Student: What surface does this 68-residue minibinder cover on its target, a green-plant adenylate kinase?

Target: MTWQVVASAKAEPLKVMISGAPASGKGTQCELITKKYDLVHIAAGDLLRAEVVAATENGKRAKEYMEKGQLVPDEIVVMMVKERLFQPDSQEKGWLLDGYPRSSSQAAALEDFGIHPDLFILLEVKLRLRTHHENVDAVLSVYKDITVKAC

Starting binder: GEDELIDEFVALMERFRRDVGLYDELRDLAKRMAAESDDLFLRMYEAAEGEPARYELFTMIDRVYEAR

Structure prediction before any mutation:
């Protein structure tokens, strides 16, 4: 790998966000990255499902919206993400956040909690989805200085 | 045809809102649809955008596509 974190004896754990269009191979890249750098892989979809199935406080709140056919409010999802990232495993090993944020307002919410990635990885593909590109552009405006684009 | 598969997927997503036990059934249908064509895969993804469980659905749809 031509890009590797230059390690010191006490380097801080790596914190990565990854975004990719549908069919970008994001899942494969997440497996490779988390294995190489020993990161905790946090997929937003897995987290939401686990919280709902386990009937956690945030999971119960999310379930109420789901049953009403309503989008789960950003503040519930950002709290799930925040709490998961602050767990000892994530704090000690570092993390890869996959599938969140999906908008600039969600990115801003993470920033307000002091959650900052070291690296934002964008996987680009030839398949075109207008909604995905618009959302990615908004998120990139928050993280452009730390973004690495890859195919 | 493909329109009937999308209609079936949308109907199953609506039921999933109130019955989290339908996850495996929904994933199995998504797997069939992703194997049929890239167009069906993309249409599932677009249909999931407005769903309450969209994060779960995006993760599911991506994974069934990559596994094919």
């Amino acid at each position: 790998m031509t890009w590797q974190v230059v390690a010191s004896a006490k380097a801080e754990p790596l914190k990565v966000m990854i975004s990719g269009a549908p069919a970008s191979g994001k899942g494969t890249q997440c497996e490779l990255i988390t294995k190489k750098y020993d990161l905790v892989h946090i997929a937003a979809g897995d987290l939401l499902r686990a919280e709902v199935v386990a009937a956690t406080e945030n999971g119960k709140r999310a379930k109420e919206y789901m049953e009403k056919g309503q989008l789960v409010p950003d503040e519930i999802v950002v709290m799930m993400v925040k709490e998961r990232l602050f767990q000892p495993d994530s704090q000690e090993k570092g993390w890869l956040l996959d599938g969140y944020p999906r908008s600039s307002s969600q990115a801003a919410a993470l920033e307000d909690f002091g959650i900052h990635p070291d690296l934002f990885i964008l996987l680009e593909v030839k398949l075109r989805l207008r909604t995905h590109h618009e959302n990615v552009d908004a998120v990139l405006s928050v993280y452009k200085d730390i973004t690495v684009k890859a195919c | 045809g493909e329109d009937e598969l999308i209609d079936e997927f949308v109907a199953l997503m609506e039921r999933f809102r109130r019955d989290v036990g339908l996850y495996d059934e929904l994933r199995d249908l998504a797997k069939r649809m992703a194997a049929e064509s890239d167009d069906l895969f993309l249409r599932m993804y677009e249909a999931a955008e407005g769903e309450p469980a969209r994060y779960e659905l995006f993760t599911m749809i991506d994974r069934v596509y990559e596994a094919r």

Tutor: It covers the target's glycine-rich stretch from P22 to T28, the helix carrying R49, the M66 to L71 region and the area around R102. Every structure and outcome here is a model's prediction, plausible but unverified by measurement.

Student: Y23F in the binder: keep or toss, binding-wise?

Tutor: Either; predicted binding is about the same. Both rings lie against the target's R49 from helix 2, so the hydroxyl seems dispensable. The backbone of binder V20 gains a hydrogen bond to R49, but the starting design remains the parent sequence.

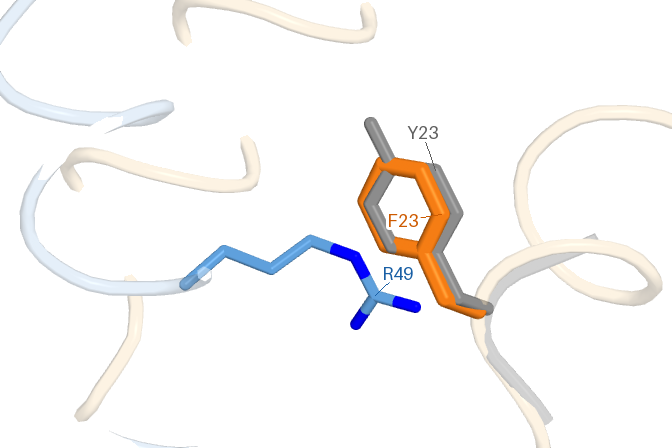
Y23F beside target R49, with the old side chain gray, the new one orange and target residues blue. Each close-up shows one of several predicted models, with close polar atoms joined by dashes; the text goes by what most predictions agree on, which may be fewer bonds.

Student: Would A53I+E66R outcompete the parent sequence?

Tutor: No, it would plausibly lose badly, and the model cannot place it reliably. Binder A53 only grazes target M66, but E66 hydrogen-bonds to target T28 and the backbone of K26, G27 and T28. Such a site typically suits an anion, making arginine suspect, though the bulkier I53 could contribute.

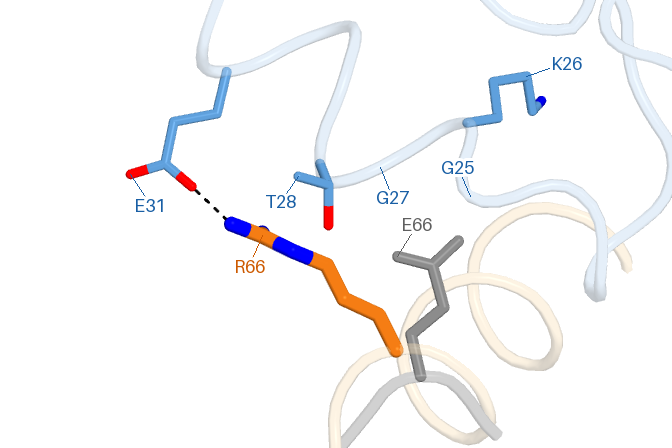
E66R near target G25, K26, G27 and T28.

Student: In the model, does V20I+Y23F tighten or loosen the complex?

Tutor: It tightens the modelled complex, and becomes the parent sequence. Binder V20 hardly reaches target R49 and V52, whereas I20 nestles against both and V53. F23 stays on R49, while binder E56 loses its salt bridge to that arginine. Since Y23F alone is neutral, isoleucine's extra reach probably supplies the gain.

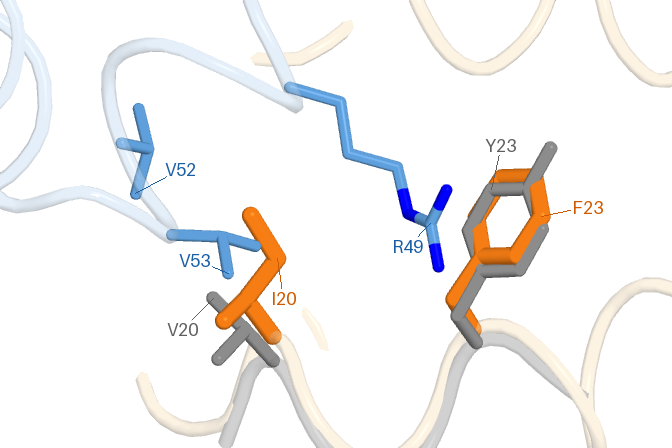
V20I+Y23F with target R49, V52 and V53.

Student: Does E56I strengthen binding?

Tutor: No, predicted binding gets much weaker. E56, in the binder's helix 4, rests against target G45, L48 and R49. With isoleucine no dependable pose emerges, so there are no new contacts to explain the loss.

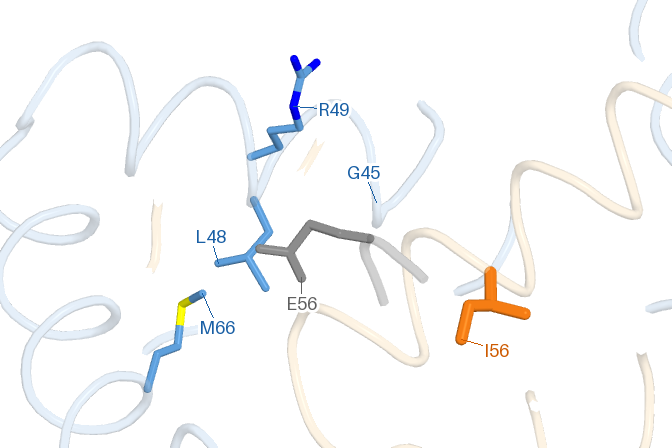
E56I overlaid on the parent pose, near target G45, L48 and R49.

Student: Judge R54Q: does binding drop?

Tutor: Yes, it is predicted to drop sharply, leaving the binder's placement uncertain. R54, in helix 4, leans on target L71. Glutamine is shorter and uncharged, and either difference might matter.

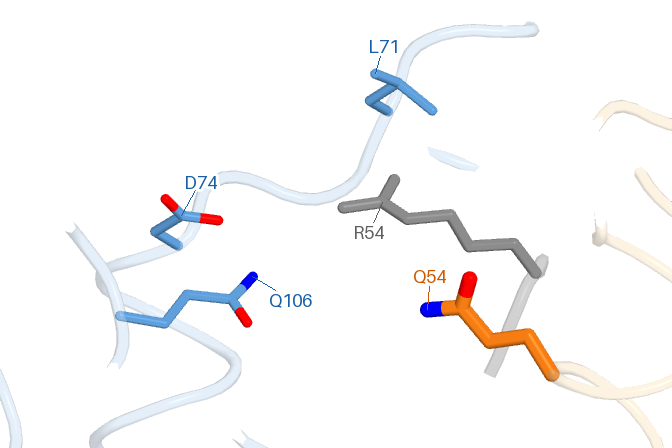
R54Q overlaid on the parent pose, near target L71, D74 and Q106.

Student: F41Y: keep or toss?

Tutor: Toss; predicted binding worsens greatly. F41, in helix 3, touches target P22. Tyrosine touches P22 and A23, but the binder shifts: its R18 leaves target E67, its P52 trades M66 and G69 for L71, and its A53 and E56 meet Q70 and L71 respectively. The added hydroxyl may be hard to accommodate in the original orientation.

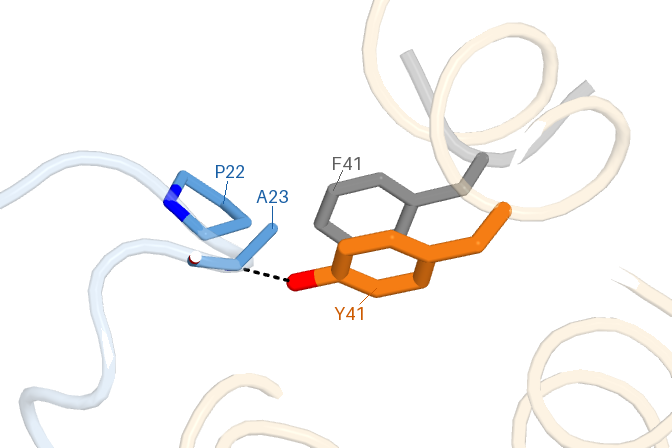
F41Y beside target P22 and A23.

Student: Would F58H outcompete the parent sequence?

Tutor: Yes, plausibly it would, so it is carried forward. In helix 4, F58 simply lies against target R102, while histidine hydrogen-bonds to it. That polar pairing apparently outweighs two costs: binder D62 loses a salt bridge to target K26, and binder R54 now sits near the like-charged R102.

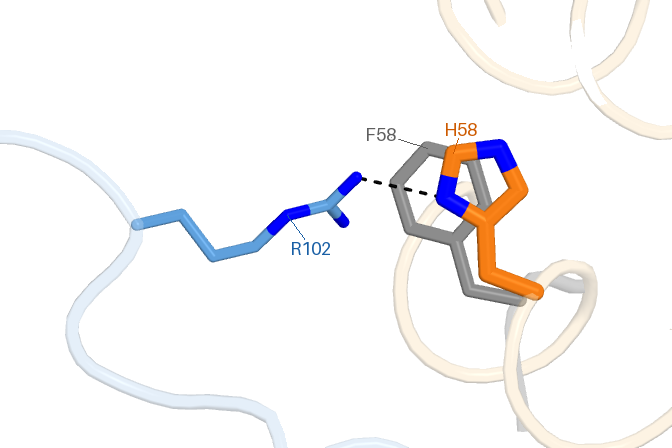
F58H beside target R102.

Student: With H58 present, does R54Q tighten or loosen the modelled complex?

Tutor: It loosens it greatly in the model, again with no reliable pose. Removing the charge near target R102 sounds helpful, but binder R54 also still touches target L71. The contacts do not settle why arginine is preferred.

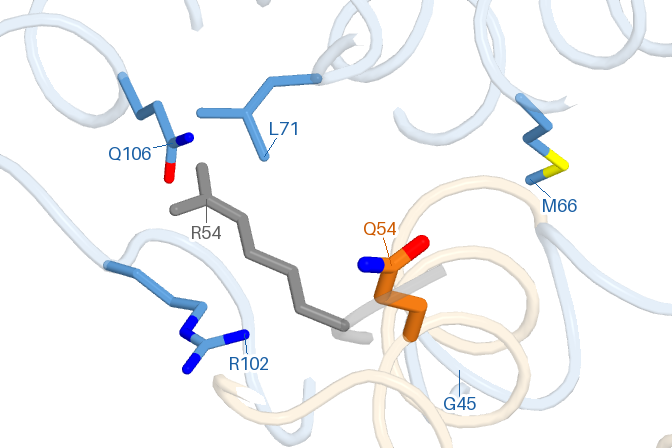
R54Q overlaid on the parent pose, near target L71, R102 and Q106.

Student: Does E56I strengthen binding in this background?

Tutor: Yes, it strengthens predicted binding and joins the parent sequence. Like the glutamate, I56 contacts target G45, L48 and R49. Binder A53 settles against target M66, while binder Y55 lets go of L48. With the salt bridge already gone, a nonpolar side chain may suit this patch better. Yet the same replacement fares badly before F58H, so its value depends on position 58 in a way the contacts leave unexplained.

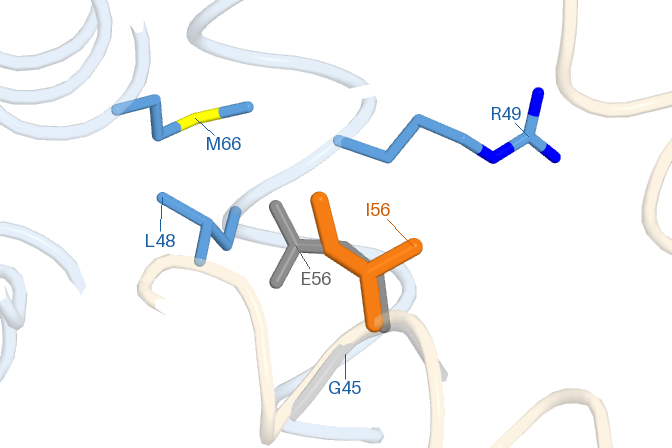
E56I among target G45, L48, R49 and M66.

Student: Judge H58Y+Y65K: does binding drop?

Tutor: Yes, the predicted drop is steep, with no trustworthy placement. The pair removes both the histidine that bonds to target R102 and the helix 4 ring resting on target A23. Either loss could be responsible.

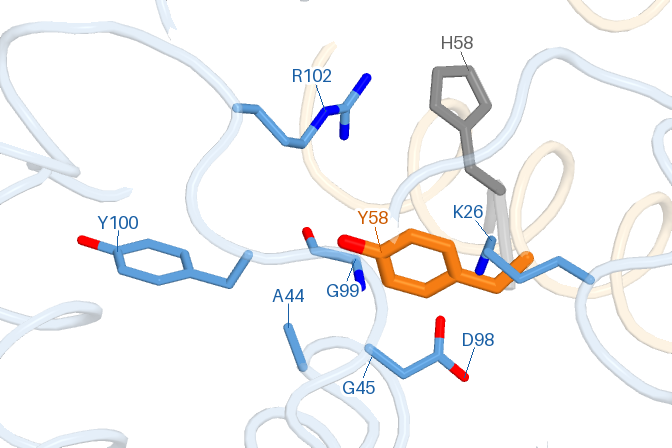
H58Y overlaid on the parent pose, near target K26, Y100 and R102.

Student: Y55S: keep or toss?

Tutor: Toss; predicted binding is far worse and the pose is unresolved. Y55 reaches from helix 4 to target A44, V77, Y100 and R102, and hydrogen-bonds to Q106. Serine keeps a hydroxyl but is presumably too short to fill that pocket or reach Q106.

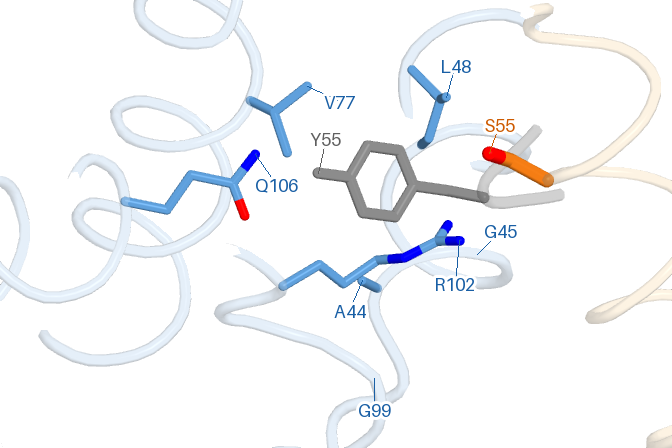
Y55S overlaid on the parent pose, near target A44, V77, R102 and Q106.

Student: Would R17F outcompete the parent sequence?

Tutor: No, it would plausibly lose by a wide margin. R17, in helix 1, lies against target G69, whereas phenylalanine only brushes M66 and E67. Binder Y55 regains target L48, evidently without compensating. A long, flexible polar side chain may fit this loop better than a rigid ring.

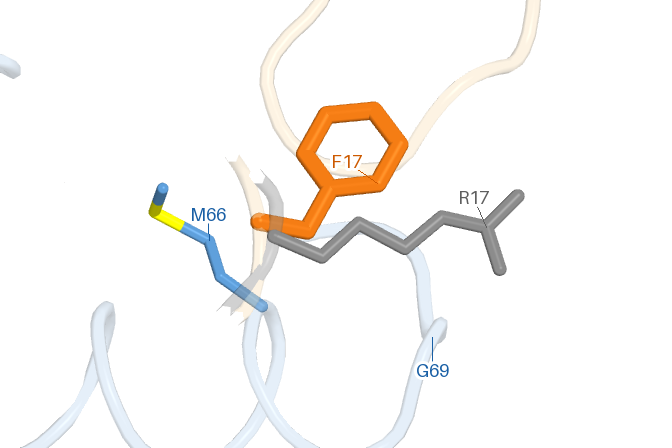
R17F near target M66 and G69.

Student: Does R54E+Y55M tighten or loosen the modelled complex?

Tutor: It loosens it severely in the model, which finds no convincing arrangement. Glutamate could in principle turn binder R54's repulsion with target R102 into attraction, but methionine gives up Y55's ring and its bond to target Q106. The two effects cannot be separated.

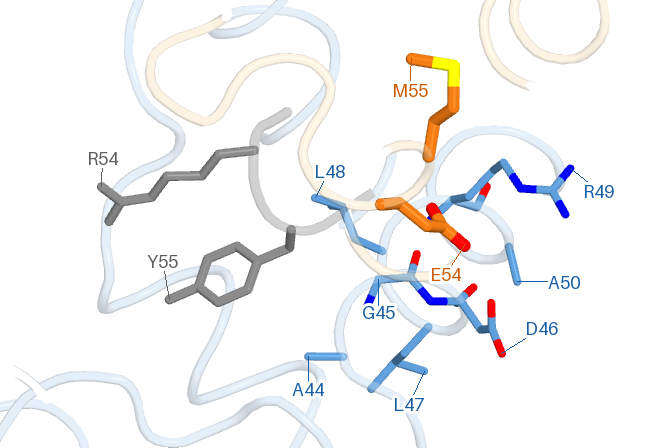
R54E+Y55M overlaid on the parent pose, near target A44, G45 and L48.

Student: Does Y55Q strengthen binding?

Tutor: No, predicted binding gets much weaker, without a settled pose. Glutamine can hydrogen-bond but lacks tyrosine's broad surface for target A44, V77 and Y100. As with serine, polarity alone seems insufficient.

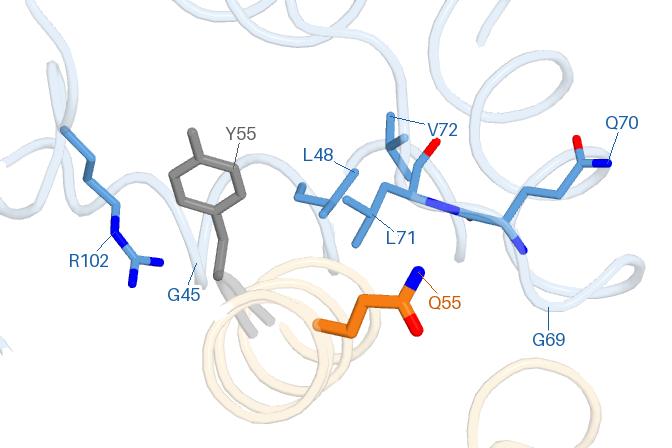
Y55Q overlaid on the parent pose, near target G45, L48 and R102.

Student: Judge T59K: does binding drop?

Tutor: Yes, it is expected to plunge, and the placement becomes uncertain. T59, in helix 4, just skims target G45 and D46. Lysine might seem a natural partner for D46, but there may be too little room for it.

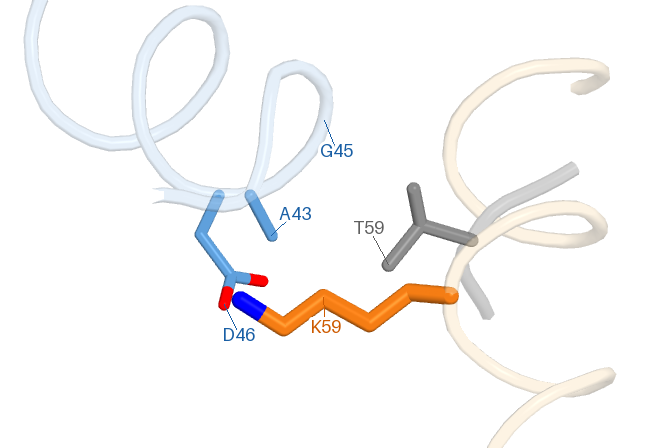
T59K overlaid on the parent pose, near target A43, G45 and D46.

Student: F23A+E46R: keep or toss?

Tutor: Toss; predicted binding worsens drastically, with no credible pose. Alanine removes the ring covering target R49, and arginine reverses a helix 3 charge that scarcely touches target T131. The lost ring is a reasonable suspect, but neither replacement appears alone.

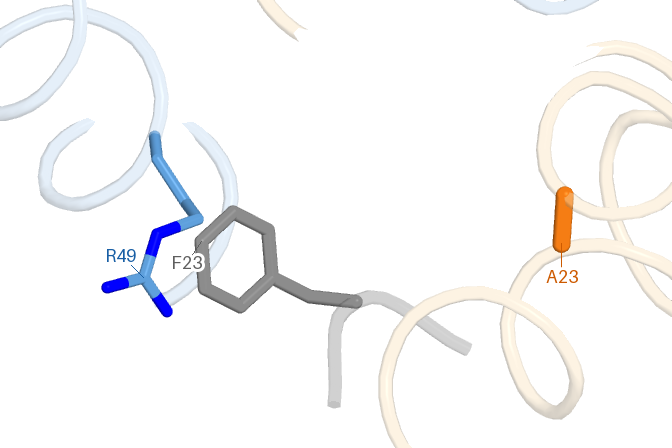
F23A overlaid on the parent pose, beside target R49.

Student: Would R32E+F41Y outcompete the parent sequence?

Tutor: No, it would plausibly fall far behind, and its position is undetermined. Binder R32, in helix 2, makes no lasting target contact, while F41 rests on target P22 and A23. F41Y alone is harmful in an earlier background, so it may be here too, though R32E is not cleared.

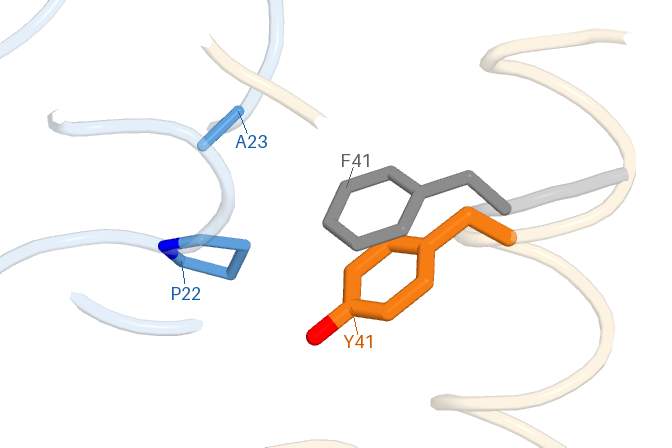
F41Y overlaid on the parent pose, beside target P22 and A23.

Student: Does P52T tighten or loosen the modelled complex?

Tutor: It loosens the modelled complex. P52, in the loop before helix 4, touches target M66, G69 and Q70. Threonine exchanges M66 for L71, and binder A53 also loses M66, despite new contacts from binder L42 to target L127 and binder Y55 to target L48. Proline's rigidity may hold the loop against M66.

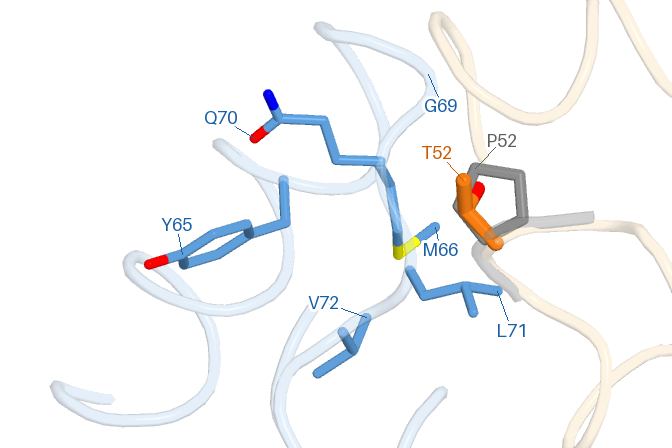
P52T near target M66, G69, Q70 and L71.

Student: Which design comes out best?

Tutor: The one carrying V20I+Y23F+E56I+F58H, predicted to bind far better than the start, with a confidently modelled interface.

Final binder: GEDELIDEFVALMERFRRDIGLFDELRDLAKRMAAESDDLFLRMYEAAEGEPARYILHTMIDRVYEAR

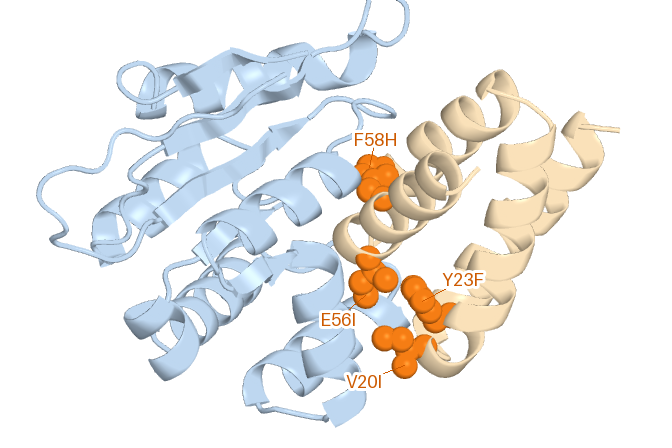
The final complex, with the target pale blue, the binder pale orange and the replaced side chains as orange spheres.

Student: So what does this target want from a binder?

Tutor: The predictions favor nonpolar cover on the target's R49 helix: binder I20, a ring at 23, and I56 provided H58 is present. Around target R102, they favor a hydrogen-bonding histidine at 58 and tyrosine filling the pocket at 55. The best design also keeps E66 against the glycine-rich backbone, and salt bridges from binder E49 to target R102 and binder R63 to target D46, though none of these is probed alone.

They favor retaining binder R17, F41, P52 and R54, and disfavor a ring at 17, a hydroxyl on the ring at 41, glutamine at 54, smaller polar residues at 55 and lysine at 59.